# Mutations in a minibinder against a bacterial DUF4258 domain-containing protein

The binder covered a surface of the bacterial DUF4258 domain-containing protein made up of strands rich in hydrophobic residues, a helix bearing two arginines, and the C-terminal loop. All structures and changes in binding were computed, and none was checked by experiment.

Target sequence: MEIKYTPHAVERMMQRNISPKEVELLLSKPDGTIQQSMDKFIYFKKIKGRVDNALAAVTVKVESNCFEVITVMVNFEVPQ

Starting sequence of the 77-residue binder: GRVISFEELLNFPKGKSKEAREAVDFAEELKRNGDTSRKSLRKLMRKLEEVKKNDPKLYENLEGILMFYVFPAYFLQ

Each mutant was made from, and compared with, the working design, meaning the best design up to that point.

## p.Leu9Val and p.Glu63Asp

Together, p.Leu9Val and p.Glu63Asp were predicted to weaken binding. In the binder's first helix, Leu9 lay against target Ile34 and Phe76, whereas the shorter valine reached only Ile34. In the fourth helix, Asp63 preserved the salt bridges to target Arg12 and Arg16. Lost hydrophobic contact was a plausible cause, although neither mutation was tested alone.

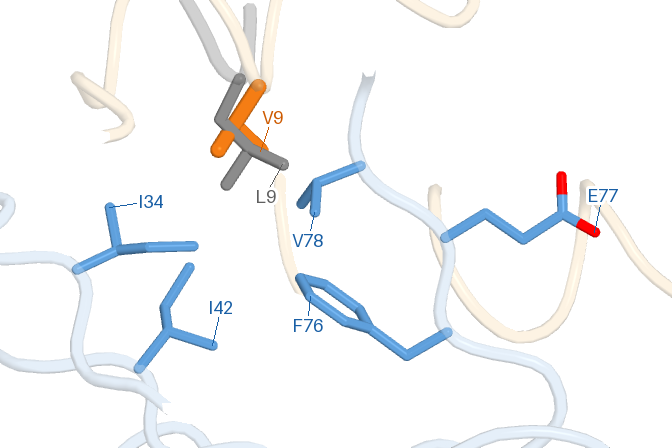
Binder p.Leu9Val near target Ile34 and Phe76, with the old side chain gray, the new one orange and target residues blue. The close-ups each come from a single predicted structure, whose polar contacts are dashed; a bond that most other predictions lack is treated as absent in the text.

## p.Arg2Val

Predicted affinity was essentially unchanged by p.Arg2Val. In the binder's N-terminal loop, Arg2 formed backbone-to-backbone hydrogen bonds with target Asp31 and Thr33, and its side chain bonded to the backbone of target Pro79. Valine retained only the backbone pairing, suggesting that the side-chain bond was dispensable.

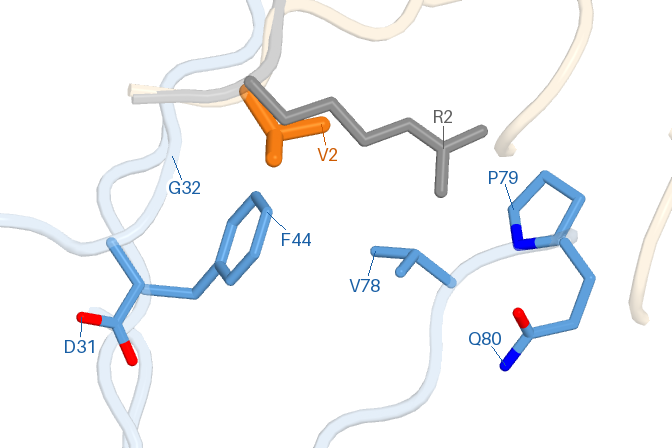
Binder p.Arg2Val near target Asp31 and Pro79.

## p.Leu76Tyr

The mutation p.Leu76Tyr was computed to be favorable and entered the working design. Leucine, in the fifth helix, contacted only target Ile70. Tyrosine also reached target Thr6 and Glu68 and hydrogen-bonded to the latter, so a ring with a polar tip appeared to suit this mixed surface. Elsewhere, binder Phe75 gained contact with target Thr71, while binder Glu63 lost its salt bridge to target Arg16.

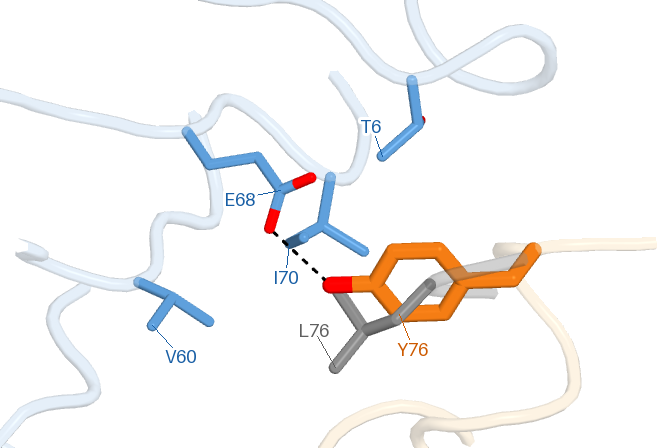
Binder p.Leu76Tyr with target Thr6, Glu68 and Ile70.

## p.Asn61Leu

With p.Asn61Leu, predicted affinity decreased sharply. Asn61, in the fourth helix, rested against target Met73 and Phe76 and hydrogen-bonded to the target backbone at Val74 and Glu77. Leucine kept only the Phe76 contact, probably leaving those backbone groups without a partner. Binder Ile4 also lost contact with target Ile34.

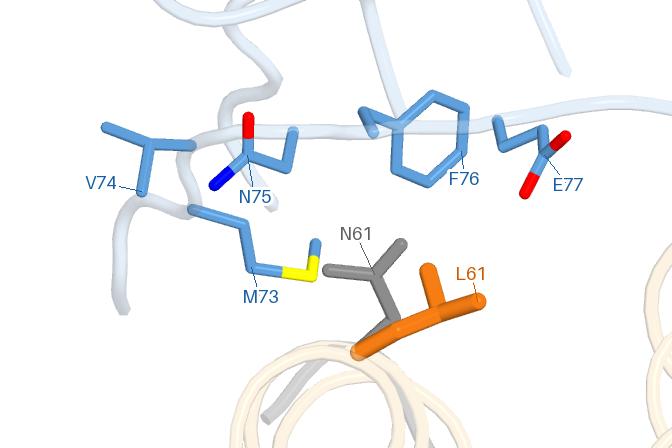
Binder p.Asn61Leu beside target Met73 through Glu77.

## p.Arg2Ser and p.Lys16Met

The mutant combining p.Arg2Ser and p.Lys16Met was less likely to bind, by the model. Serine lost all the hydrogen bonds of Arg2 and merely grazed target Gln80. In the first helix, uncharged methionine gave up the salt bridge from Lys16 to target Glu77. Either loss could have contributed.

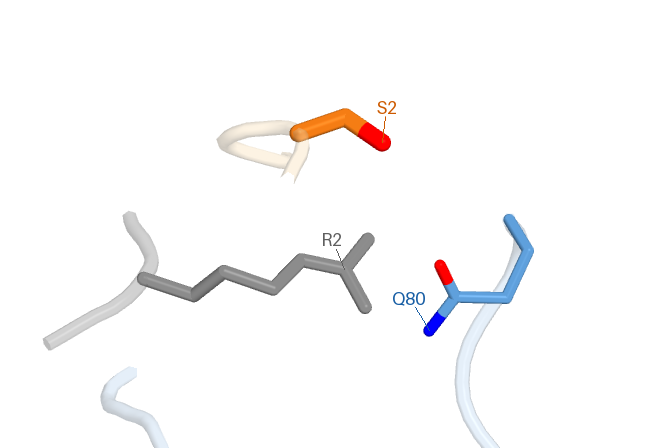
Binder p.Arg2Ser near target Gln80, with the old binder overlaid on the new pose.

## p.Tyr76Phe

The mutation p.Tyr76Phe was expected to hurt binding. Phenylalanine still contacted target Thr6, Glu68 and Ile70 and added Val60, but could not hydrogen-bond to Glu68. Binder Phe75 also lost contact with target Thr71. The comparison suggested that tyrosine's hydroxyl contributed beyond the ring alone.

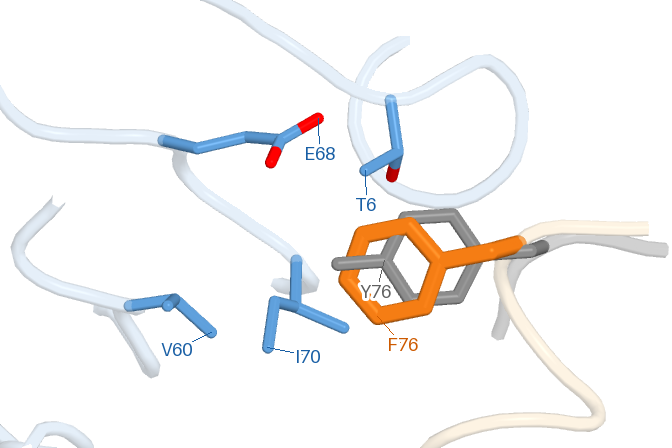
Binder p.Tyr76Phe with target Thr6, Val60, Glu68 and Ile70.

## p.Arg2Asn

Predicted affinity decreased with p.Arg2Asn. Asparagine made no stable target contact, and neighboring Ile4 lost its backbone bond to target Thr33 and its contact with Phe44, though it gained Pro79. Binder Tyr69 also parted from target Gln36. Unlike valine, asparagine appeared to loosen the loop's pairing with the target strand.

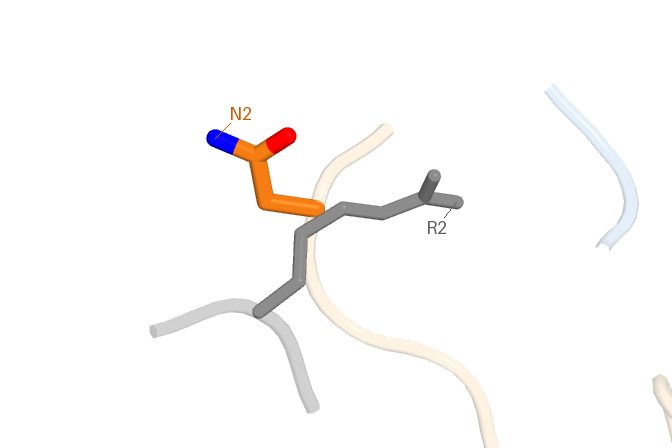
Binder p.Arg2Asn, with the old binder superimposed on the new pose.

## p.Ile4Tyr

The mutation p.Ile4Tyr was computed to be unfavorable. Tyrosine preserved this loop position's backbone bond to target Thr33 and its contacts with Ile34, Phe44 and Val78. Binder Arg2 lost its bond to target Pro79, but that loss had been tolerated in p.Arg2Val, so the contacts did not readily explain the result.

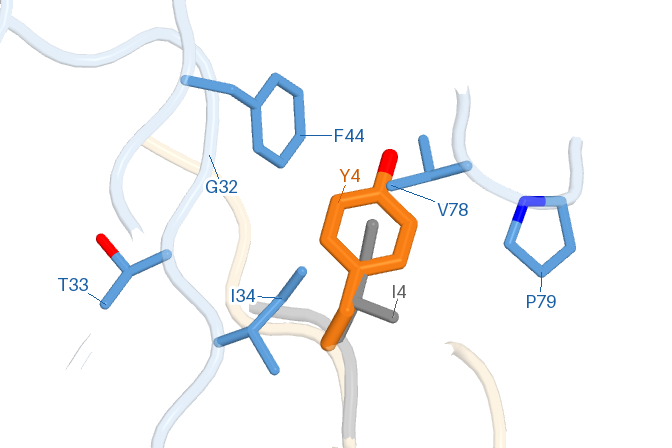
Binder p.Ile4Tyr among target Thr33, Ile34, Phe44 and Val78.

## p.Arg2Glu and p.Thr36Ile

The pair p.Arg2Glu and p.Thr36Ile was computed to be neutral and was not retained. Despite the charge reversal, glutamate kept the backbone bonds to target Asp31 and Thr33. It lost the bond to target Pro79, which binder Ile4 now touched. Binder loop position 36 made no lasting target contact with either side chain.

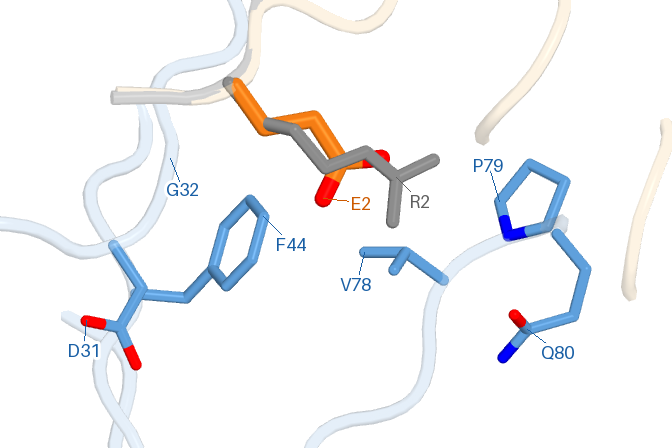
Binder p.Arg2Glu near target Asp31 and Pro79.

## p.Tyr59Gly

Predicted affinity increased with p.Tyr59Gly, which was carried forward. Neither tyrosine nor glycine at this fourth-helix position consistently touched the target. The contacts therefore left the gain unexplained, and glycine ordinarily destabilizes helices.

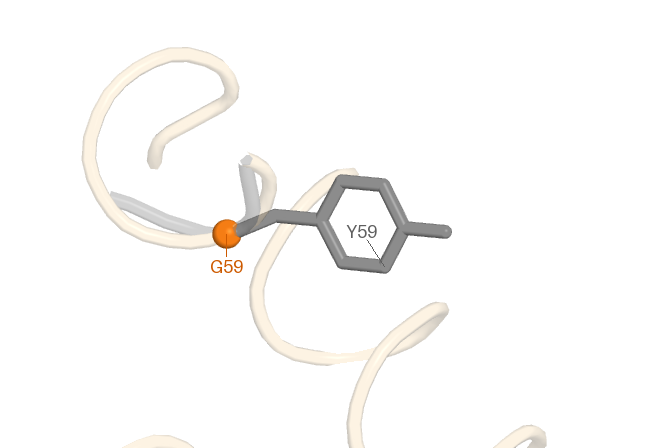
Close-up of binder p.Tyr59Gly.

## p.Lys31Val and p.Gly64Asp

Combined, p.Lys31Val and p.Gly64Asp were predicted to strengthen binding, and both joined the working design. Gly64, in the fourth helix, had only brushed target Val58 and Thr71. Aspartate formed a salt bridge with target Arg16, hydrogen-bonded to Thr71 and lay against Thr71 and Met73. Binder Asn61 gained a bond to the backbone of target Asn75 but lost contact with Phe76, and binder Tyr69 lost target Gln36. Position 31, in the binder's second helix, had no stable target contact before or after, making the new carboxylate the likelier contributor, although it was not tested alone.

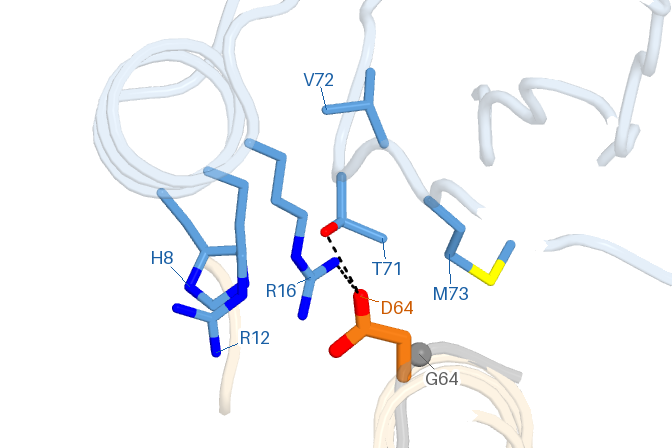
Binder p.Gly64Asp with target Arg16, Thr71 and Met73.

## p.Glu60Asp

The mutation p.Glu60Asp left predicted affinity about level and was not kept. Glu60, in the fourth helix, formed a salt bridge with target Arg16, which the shorter aspartate scarcely reached. Binder Asn61 also lost its bond to target Asn75. The bridge may have mattered little because binder Asp64 engaged the same arginine.

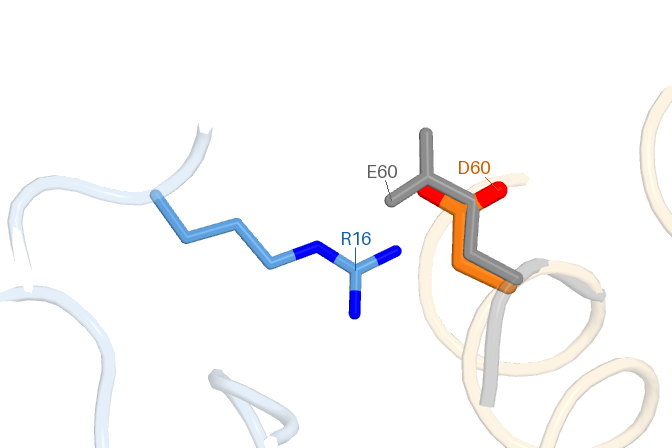
Binder p.Glu60Asp beside target Arg16.

## p.Asn61Phe

By the model, the p.Asn61Phe mutant was far less likely to bind. Phenylalanine exchanged contact with target Met73 and hydrogen bonds to the backbone of Val74 and Asn75 for contact with Phe76. Binder Asp64 lost its bond to target Thr71, while binder Phe68 reached target Gln36. As with leucine, hydrophobic contact apparently could not replace the amide's bonds.

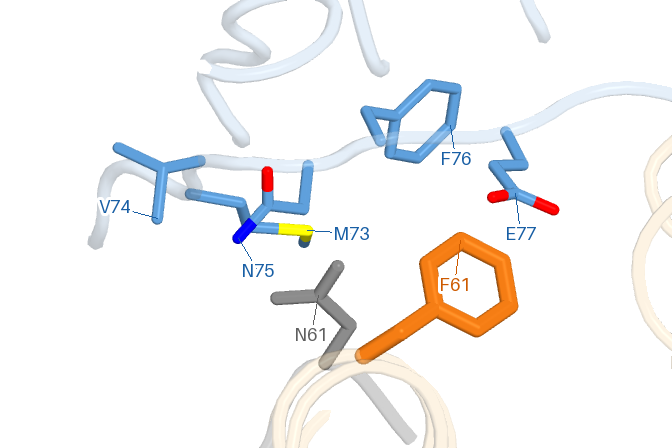
Binder p.Asn61Phe beside target Met73 through Glu77.

## p.Arg2Lys and p.Asn61Phe

The combination of p.Arg2Lys and p.Asn61Phe was computed to be strongly unfavorable. Lysine preserved the backbone pairing, though not the bond to target Pro79. Phe61 touched target Met73 and Phe76 without hydrogen bonding, and several other contacts shifted, including loss of the bond between binder Asp64 and target Thr71. Given its effect alone, p.Asn61Phe probably dominated.

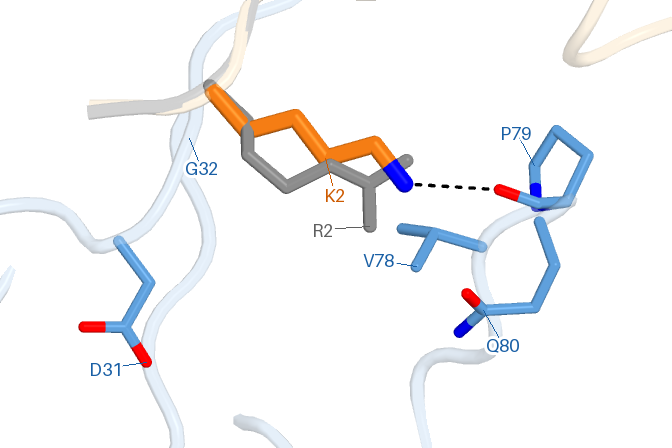
Binder p.Arg2Lys near target Asp31 and Pro79.

## p.Val24Ile

No appreciable change in binding was predicted for p.Val24Ile, and it was not retained. This second-helix position made no persistent target contact with either of these similar side chains.

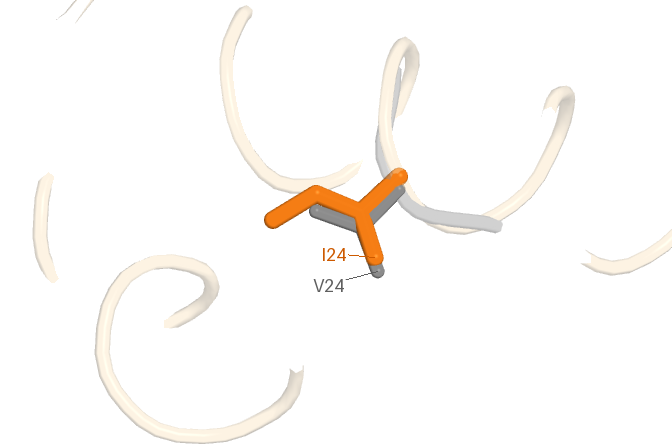
Close-up of binder p.Val24Ile.

## p.Phe75Leu

Binding was predicted to weaken with p.Phe75Leu. In the fifth helix, Phe75 spanned target His8, Ile70 and Thr71, whereas leucine missed Thr71. Binder Asn61 also lost its bond to target Asn75. The broader aromatic ring probably covered this patch better.

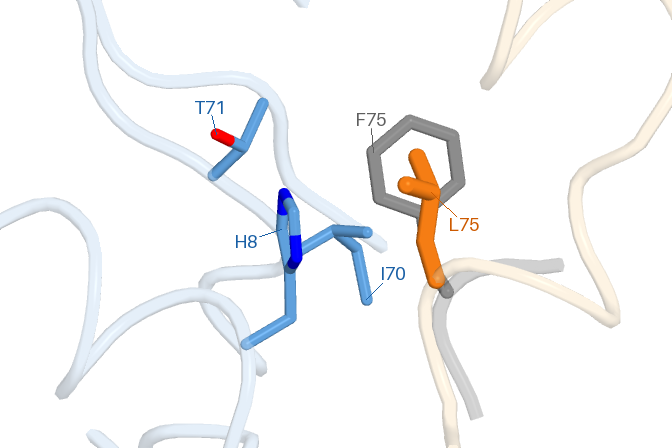
Binder p.Phe75Leu with target His8, Ile70 and Thr71.

## p.Ser5Tyr and p.Asn61Ala

Together, p.Ser5Tyr and p.Asn61Ala were expected to hurt binding severely. Binder loop position 5 only skimmed target Ile34 with either residue. Ala61 lost the bonds to the target backbone at Val74 and Asn75 and hardly reached Met73. Although not isolated, this loss matched the other replacements of Asn61 and pointed to missing hydrogen bonds more than to excess bulk.

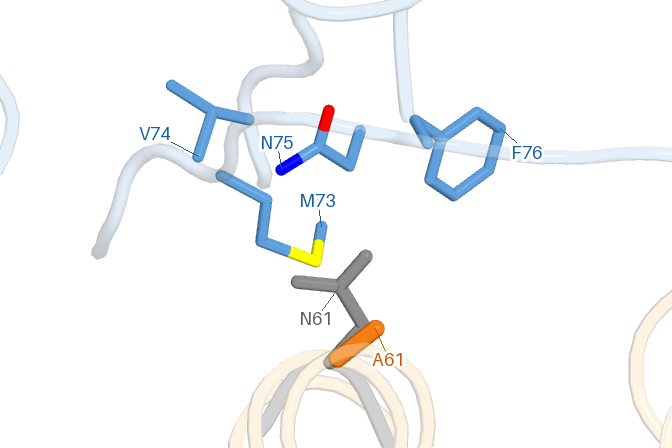
Binder p.Asn61Ala beside target Met73 through Phe76.

## The final design and the target's preferences

The best design carried p.Lys31Val, p.Tyr59Gly, p.Gly64Asp and p.Leu76Tyr. Its interface was confidently modelled, and it was predicted to be far more likely to bind than the starting design.

Final sequence: GRVISFEELLNFPKGKSKEAREAVDFAEELVRNGDTSRKSLRKLMRKLEEVKKNDPKLGENLEDILMFYVFPAYFYQ

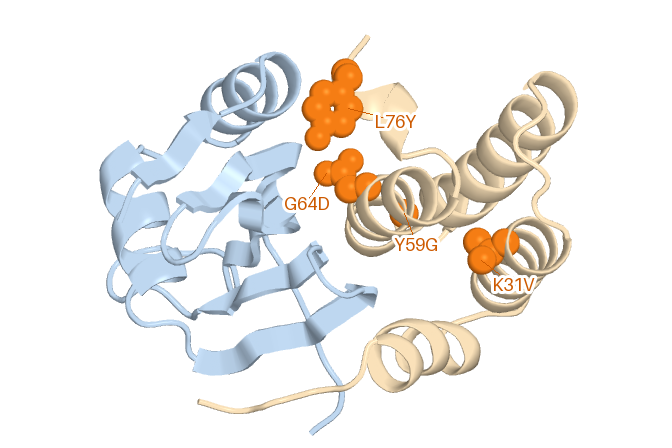
The final complex, with the target pale blue, the binder pale orange and side chains that differ from the start as orange spheres.

The predictions most strongly favored asparagine at binder position 61, where its amide bonded to the backbone of the target's C-terminal loop. They also favored tyrosine at 76, with its hydroxyl on target Glu68, phenylalanine over leucine at 75, and isoleucine over tyrosine at 4. Paired mutations supported, less directly, aspartate at 64 facing target Arg16 and Thr71, and leucine at 9 spanning target Ile34 and Phe76. Binder position 2 accepted arginine, valine or glutamate, all of which preserved backbone pairing with the target strand. Glycine at 59 was preferred for reasons the contacts did not reveal. Binder Phe6, Phe12, Ile65 and Phe68 supplied further hydrophobic contact but were never varied.

The predictions disfavored nonpolar replacements for binder Asn61, removal of the hydroxyl at 76, and mutations that separated the binder's N-terminal loop from target Asp31 and Thr33.